# Reshaping a nanobody's interface with archease

The target was archease from candidate-phyla bacteria: MEYRLLDDTGDLGIEVKGEDFSKLFENLGNSIYDIMLKREDVFISKIERDTLKEDSLEDLLIKFSNMIIYKLECKRFVGKIVKADFKKSKKFFVVDYKIFGERFVPSRHFIKNVFKAATYHNFEMVEDEKYKKVKIYFDL

The starting binder was a 115-residue nanobody: QVQLQESGGGLVQAGGSLRLSCAVSGIKVSYFIMYWYRQAPGKQRELVAIIWRGGPTDYADSAKGRFTISRDNTKNTVYLQMDNLKPEDTAVYYCNALLGFRSYWGQGTQVTVSS

Computed backbone of the complex, before any changes:
């Protein structure tokens, strides 16, 4: 899993890379779960899947990150593995995702950290021929 | 400074009820995921109940249907209502608050259920 913690006053940032946008979304999702949870204690018995669509890649990345936070706190879904398939159309940026995991089990799962939201604060994205990179900051 | 102070423990007969309180100071209780844990003599500490920041609750199997966690934002307090108590519920009960990477613990309150 390729992510780096970024220190900021009162906020946590992460830097995530991928060789393409599909891998970038996968690595982002897996990184968020690794920060929030003890992932080795999560088993796979359920798949959460959906399609997200936005007018910009920045909005899509933020929406995707907030979807993961929402699934933990509101749905009590704990993710083990994130898979993603990114597409760009003429009008939209689209990600199809699958999150393999399970319902939170109080006796087995450990929450390491909680996020309030992924934010646009200090959002950065670098795109070149070899890799995609994003910096996203979270409110705590 | 964030501080947690439990109260409401004591001795009760089997089938009885107790309400534990965890008063939180320093920060609004709604900012935390709040937990109740318990530890019986010679046993590992175990999670009893959780209230998520948005309001959803979860319980260990041993507590389901008998215990209720709740939160009063006006009093900045979390409660554990324990009904139909059994001798195996005897333990020190701890509240625990999680915000970001920081975890805060109370000192614990003894609950003793006699047969």
């Amino acid at each position: 899993m390729e992510y780096r913690l970024l220190d900021d006053t009162g906020d946590l940032g992460i830097e995530v890379k991928g060789e393409d946008f599909s891998k970038l979304f996968e690595n982002l999702g897996n990184s968020i779960y690794d920060i929030m949870l003890k992932r080795e204690d999560v088993f796979i018995s359920k798949i959460e899947r959906d399609t997200l669509k936005e007018d910009s890649l920045e909005d899509l990345l933020i929406k995707f990150s907030n979807m993961i936070i929402y699934k933990l706190e509101c749905k009590r879904f704990v993710g083990k593995i994130v898979k993603a398939d990114f597409k760009k159309s003429k009008k939209f940026f689209v990600v199809d995702y699958k999150i393999f995991g399970e319902r939170f089990v109080p006796s087995r799962h450990f929450i390491k950290n909680v996020f309030k939201a992924a934010t646009y604060h200090n959002f950065e994205m670098v795109e070149d021929e070899k890799y995609k990179k994003v910096k996203i900051y979270f409110d705590l | 400074q964030v501080q947690l102070q439990e109260s409401g423990g004591g001795l009760v007969q089997a089938g009885g009820s107790l309400r534990l309180s965890c008063a939180v100071s320093g920060i609004k209780v709604s900012y935390f995921i709040m937990y109740w844990y318990r530890q019986a003599p010679g046993k590992q500490r175990e999670l009893v109940a959780i209230i998520w920041r948005g309001g959803p609750t979860d319980y260990a199997d041993s507590a389901k249907g008998r215990f209720t966690i709740s939160r009063d934002n006006t009093k900045n307090t979390v409660y554990l209502q324990m009904d139909n108590l059994k001798p195996e519920d005897t333990a020190v009960y701890y509240c625990n608050a999680l915000l970001g990477f920081r975890s805060y613990w109370g000192q614990g309150t003894q609950v003793t259920v006699s047969s």

The site included a helical patch around target Leu72 and Glu73, and a loop-rich stretch from Arg103 to Lys116. The nanobody's CDR2 faced Glu73, Arg76 and Phe104, while its CDR3 reached Leu12, Ile35 and the segment around Asn113. Numbering is sequential along each chain rather than by an antibody scheme.

All structures, and the effect of every sequence change, came from computational prediction rather than measurement. Each mutant was built on and compared with the best design so far, called the incumbent.

## Around target Glu73 and Val114

Per the model, binding after S30D/R53L/F101S moved downward relative to the starting design. Binder Arg53 had formed a salt bridge with target Glu73 and a hydrogen bond to the Phe115 backbone; leucine kept only the contact with Val114. Binder Ser101 preserved a backbone hydrogen bond to target Asn113 but lost the phenyl ring's packing against Leu12, Ile35 and Asn113. Position 30 stayed out of steady contact. Either loss could have mattered, and the starting design remained the incumbent.

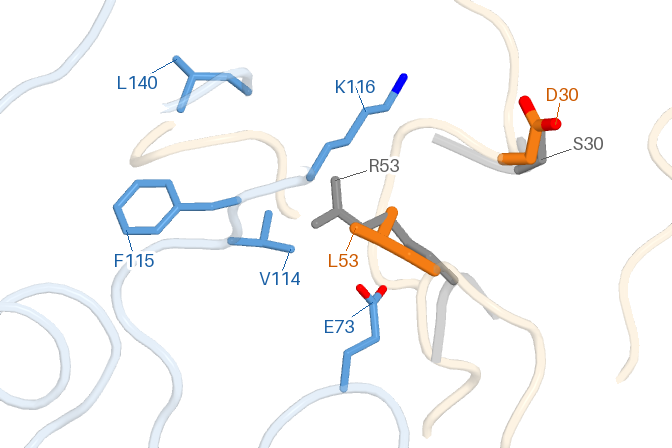
R53L and S30D near target Glu73, Val114 and Phe115, with old side chains gray, new ones orange and target residues blue. The close-ups each come from a single predicted structure, whose polar contacts are dashed; the description keeps to bonds found in a majority of the models.

Relative to the incumbent, I33L/L99R made the predicted interaction stronger. In CDR1, binder Leu33 retained isoleucine's contact with target Val114 and also reached Ile111. In CDR3, Arg99 only grazed target Val114 and Leu140, whereas Leu99 had rested against Leu140. Leucine's different branching may have suited the nonpolar patch, although neither replacement was tested alone. Both were carried forward.

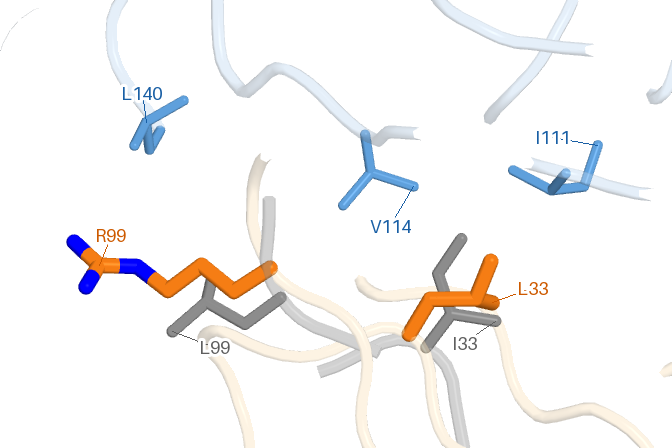
I33L and L99R beside target Ile111, Val114 and Leu140.

It would seem that R53L/G54A/S103Q left predicted affinity higher. Binder Leu53 again gave up the salt bridge, but now lay against target Glu73 and Val114, and the backbones of both Leu53 and Ala54 hydrogen-bonded to Glu73. Binder Gln103 brushed target Phe110, where serine had made no steady contact. Nearby, binder Gly100 gained a backbone hydrogen bond to target Asn113, and Phe101 reached Lys112.

Backbone bonds apparently could stand in for the charge pair, which made F101S the likelier culprit in the first mutant. All three replacements entered the incumbent.

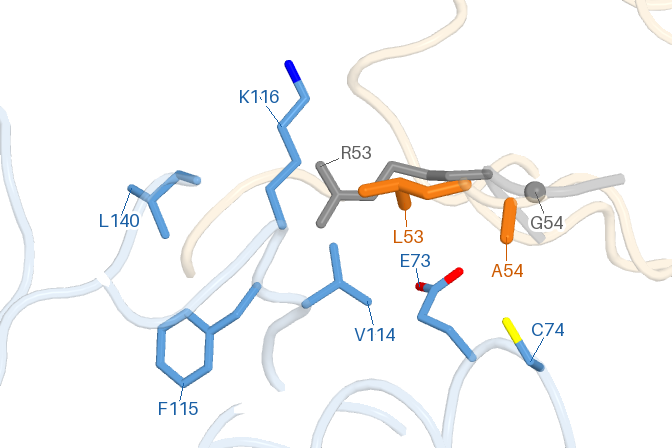
R53L and G54A near target Glu73, Val114 and Lys116.

## CDR3 and the target's Asn113 loop

Predicted affinity after Y35G/L98I/F101L: greatly reduced. Binder Gly35 lost tyrosine's light touch on target Ile111, and Ile98 met Asn113 instead of Ile111 and Lys112. Binder Leu101 kept its backbone bond and its contact with target Leu12, but no longer packed against Ile35, Lys112 or Asn113.

The wider interface shifted too. Binder Gly100 switched its bond to the target's Val114 backbone, Leu47 gained contacts with Phe104 and Pro106, and Ile50 and Thr57 lost their holds on Phe104 and Arg76, respectively. Smaller or differently branched side chains may have unsettled the fit, and the mutant was dropped.

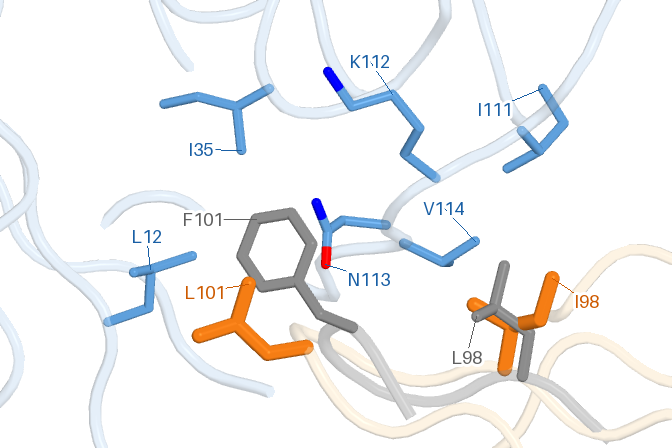
F101L and L98I among target Leu12, Ile35 and Ile111 to Val114.

## CDR1 beside target Lys116

Per the model, binding after S30D/Y31R moved sharply downward. Binder Tyr31 had skimmed target Lys116. Arginine hydrogen-bonded to the target's Leu140 backbone, but brought a positive charge close to that lysine, while Asp30 found no steady partner. Repulsion without a compensating salt bridge was a plausible cause. The incumbent stood.

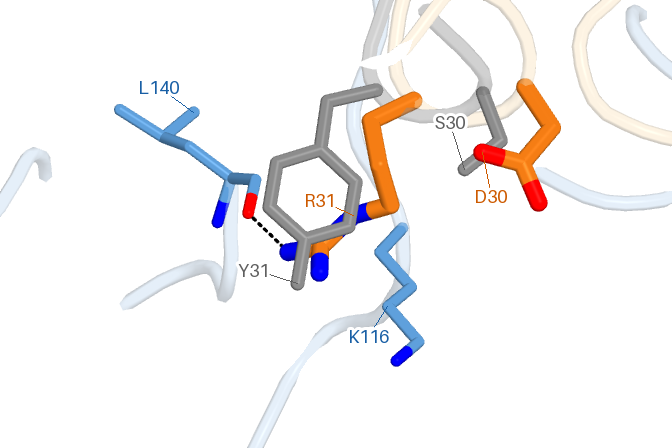
Y31R and S30D near target Lys116 and Leu140.

## CDR2 against target Arg76 and Phe104

Relative to the incumbent, D58M/L98V/Q103E made the predicted interaction far weaker. The model could not place this mutant reliably, so only the former contacts offered clues. Binder Asp58 had formed salt bridges with target Arg76 and Arg103, which neutral methionine could not supply. Valine shortened binder residue 98, previously against target Ile111 and Lys112, and Glu103 put a charge at a marginal contact. None was kept.

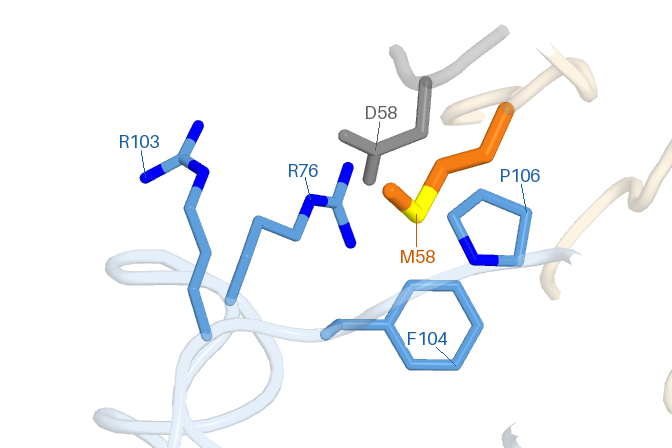
D58M beside target Arg76, Arg103, Phe104 and Pro106.

It would seem that W52Y/P56E left predicted affinity much lower, with no dependable binding geometry. Binder Trp52 had spanned target Leu72, Glu73, Arg76, Phe104 and Ile111, and Pro56 had leaned on Arg76. Tyrosine's smaller ring probably covered that surface less well, and losing proline may have loosened the loop. Even a glutamate near the target's arginine did not rescue the mutant, which was discarded.

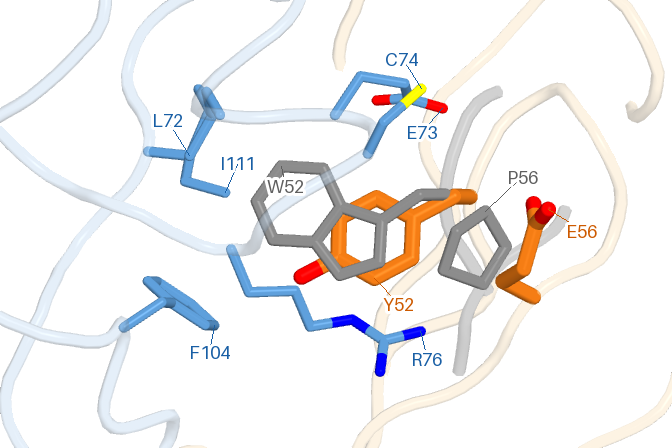
W52Y and P56E near target Leu72, Glu73, Arg76, Phe104 and Ile111.

Predicted affinity after Y31F/D58E/Y59I: greatly reduced, and the docking was uncertain. Binder Tyr31 and Tyr59 had only brushed target Lys116 and Pro106, respectively. Glutamate preserved the charge at binder position 58, but its extra methylene may have misaligned the bridges to target Arg76 and Arg103. With both tyrosines also replaced, that remained a conjecture. The incumbent was retained.

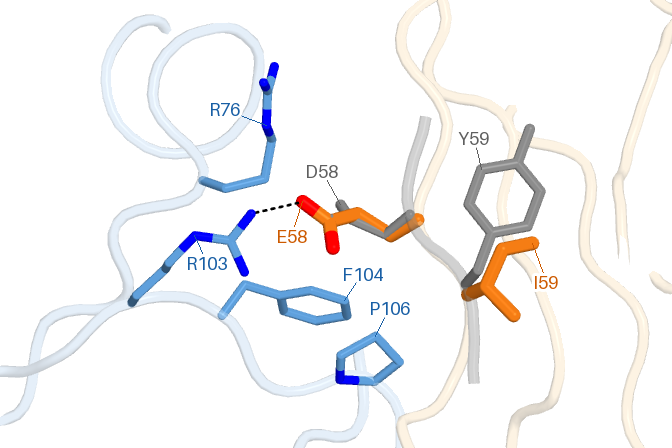
D58E and Y59I near target Arg76, Arg103 and Pro106.

Per the model, binding after Y35V/W52N/T57Y moved far downward, and no trustworthy arrangement emerged. Small, polar asparagine could hardly reproduce the broad packing of binder Trp52. Binder Thr57 had bonded to target Arg76 through its backbone, which a bulky tyrosine might have displaced, and Val35 removed the ring that had grazed target Ile111. These replacements were set aside.

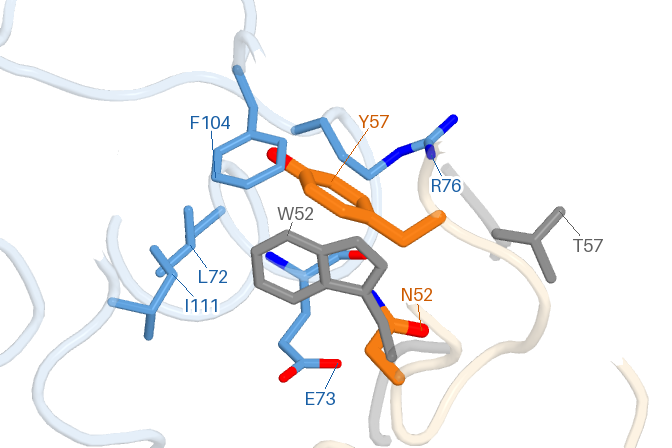
W52N and T57Y laid onto the incumbent's pose, near target Leu72, Glu73, Arg76, Phe104 and Ile111.

## Where the three loops meet target Ile111 to Lys116

Relative to the incumbent, L33Y/F101L made the predicted interaction far weaker, leaving the binder's position unresolved. Tyrosine may have crowded the spot where binder Leu33 met target Ile111 and Val114. Leucine at binder position 101 again removed the ring that had lain against target Leu12, Ile35, Lys112 and Asn113. Neither was adopted.

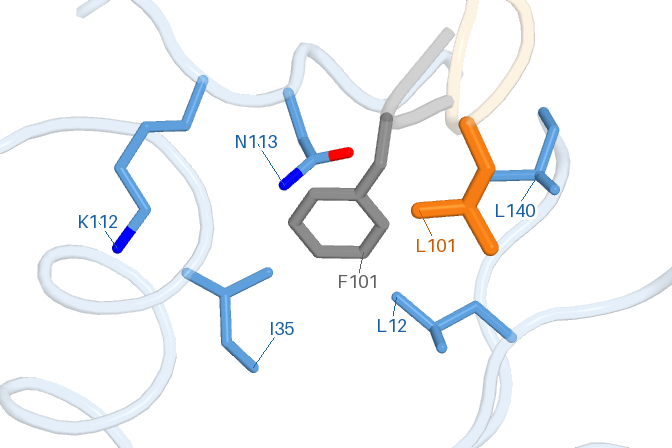
F101L beside target Leu12, Ile35, Lys112 and Asn113.

It would seem that Y31L/L98H/G100N left predicted affinity much lower. Binder Leu31 skimmed target Lys116, as tyrosine had. Binder His98 stayed against target Lys112 but traded packing on Ile111 for a bond to its backbone. Binder Asn100 touched target Asn113 and bonded to the Val114 backbone, losing glycine's bond to Asn113.

Meanwhile, binder Ile50, Thr57 and Phe101 lost contact with target Phe104, Arg76 and Leu12, respectively. The new polar bonds apparently did not repay these losses, and the incumbent held.

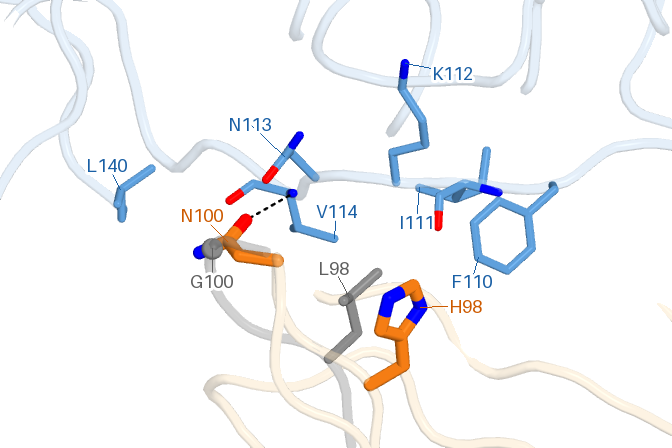
L98H and G100N along target Ile111 to Val114.

Predicted affinity after Y31S/Y35L/L53Q: greatly reduced, without a credible model of the complex. Binder Leu53 had nestled against target Glu73 and Val114, while the two tyrosines had made only glancing contacts. Those tyrosines may have supported the binder's own loops, but the contacts did not explain so large a drop. The mutant was dropped.

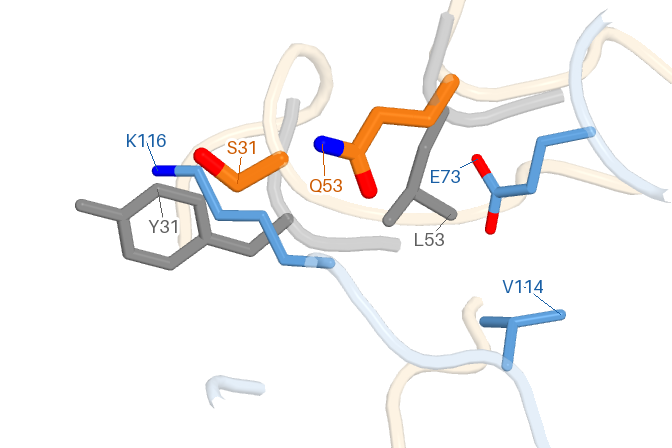
L53Q and Y31S near target Glu73, Val114 and Lys116.

Per the model, binding after Y31R/W52F/Q103N moved steeply downward, and the binder could not be positioned with confidence. Phenylalanine kept binder position 52 aromatic but offered less surface than tryptophan. Binder Arg31 may again have approached target Lys116, and Asn103 shortened a side chain that had only just reached Phe110. Their effects could not be separated, and none was retained.

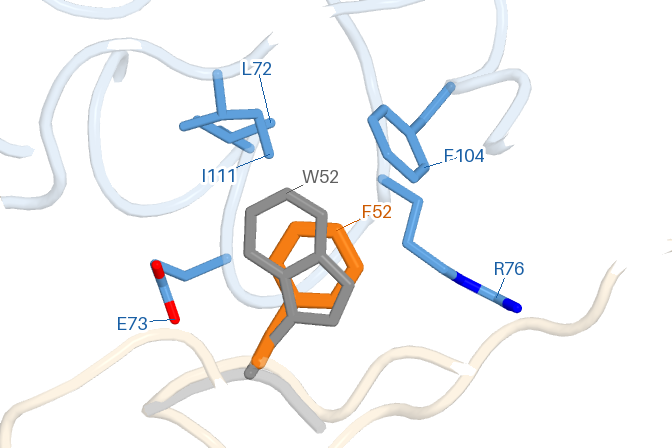
W52F among target Leu72, Glu73, Arg76, Phe104 and Ile111.

Relative to the incumbent, L98V/F101V made the predicted interaction far weaker, again with no reliable placement. Binder Leu98 had covered target Ile111 and Lys112, and Phe101 had extended to Leu12 and Ile35. Valine was probably too short for these jobs despite being hydrophobic. The incumbent stayed.

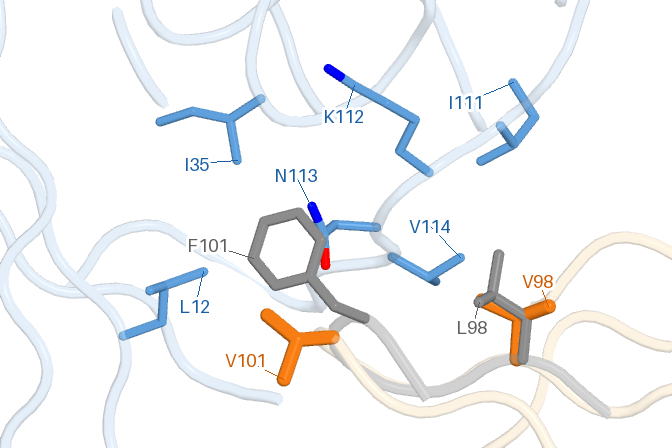
F101V and L98V near target Leu12, Ile35 and Ile111 to Val114.

It would seem that K28A/S30D/Y31R left predicted affinity higher. Binder Arg31, replacing the lightly engaged tyrosine, still sat near the like charge of target Lys116 and bonded to the Leu140 backbone, as in S30D/Y31R. Now it also packed against Lys116 and formed a salt bridge with Asp139. Binder Leu47 and Asp58 gained contacts with target Pro106.

Only K28A separated this mutant from S30D/Y31R, so it accounted for the reversal, although binder positions 28 and 30 never held the target steadily. Removing the lysine may have eased repulsion or let CDR1 settle differently. All three replacements were kept.

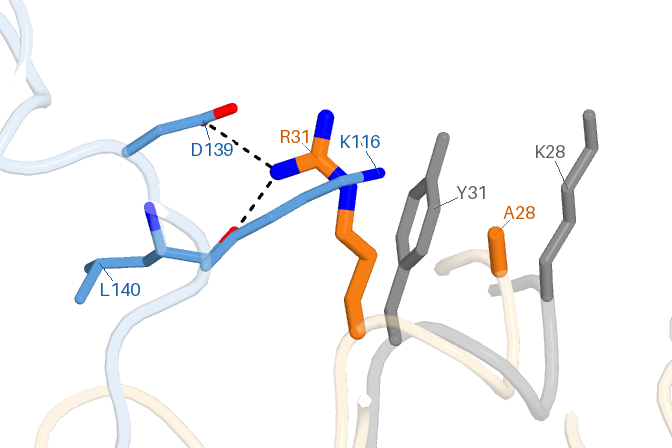
Y31R and K28A near target Lys116, Asp139 and Leu140.

## The whole interface

The best design overall carried K28A/S30D/Y31R/I33L/R53L/G54A/L99R/S103Q. It had a confidently modelled interface and was predicted to bind far better than the starting nanobody.

Its sequence was: QVQLQESGGGLVQAGGSLRLSCAVSGIAVDRFLMYWYRQAPGKQRELVAIIWLAGPTDYADSAKGRFTISRDNTKNTVYLQMDNLKPEDTAVYYCNALRGFRQYWGQGTQVTVSS

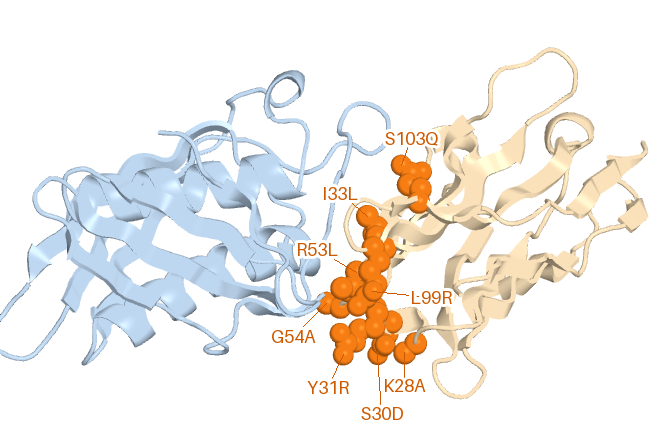
The final complex, with the target pale blue, the binder pale orange and side chains that differ from the start as orange spheres.

## What this target wants

The predictions favored broad aromatics at two binder positions: Trp52 across target Leu72, Phe104 and Ile111, and Phe101 against target Leu12, Ile35 and Asn113. They also favored Leu33 and Leu98 over the target's Ile111 loop, with Gly100 bonding through its backbone to Asn113.

At the polar contacts, they favored a short acid, binder Asp58, between target Arg76 and Arg103, and backbone bonds from binder Leu53 and Ala54 to target Glu73. Binder Arg31 was favored only alongside Ala28, when it reached target Asp139.

The changes to avoid were smaller side chains at binder positions 52 and 101, substitutes for Asp58 or Leu98, and an uncompensated positive charge beside target Lys116. Because replacements came in groups, these preferences were inferred from recurring patterns rather than established one residue at a time.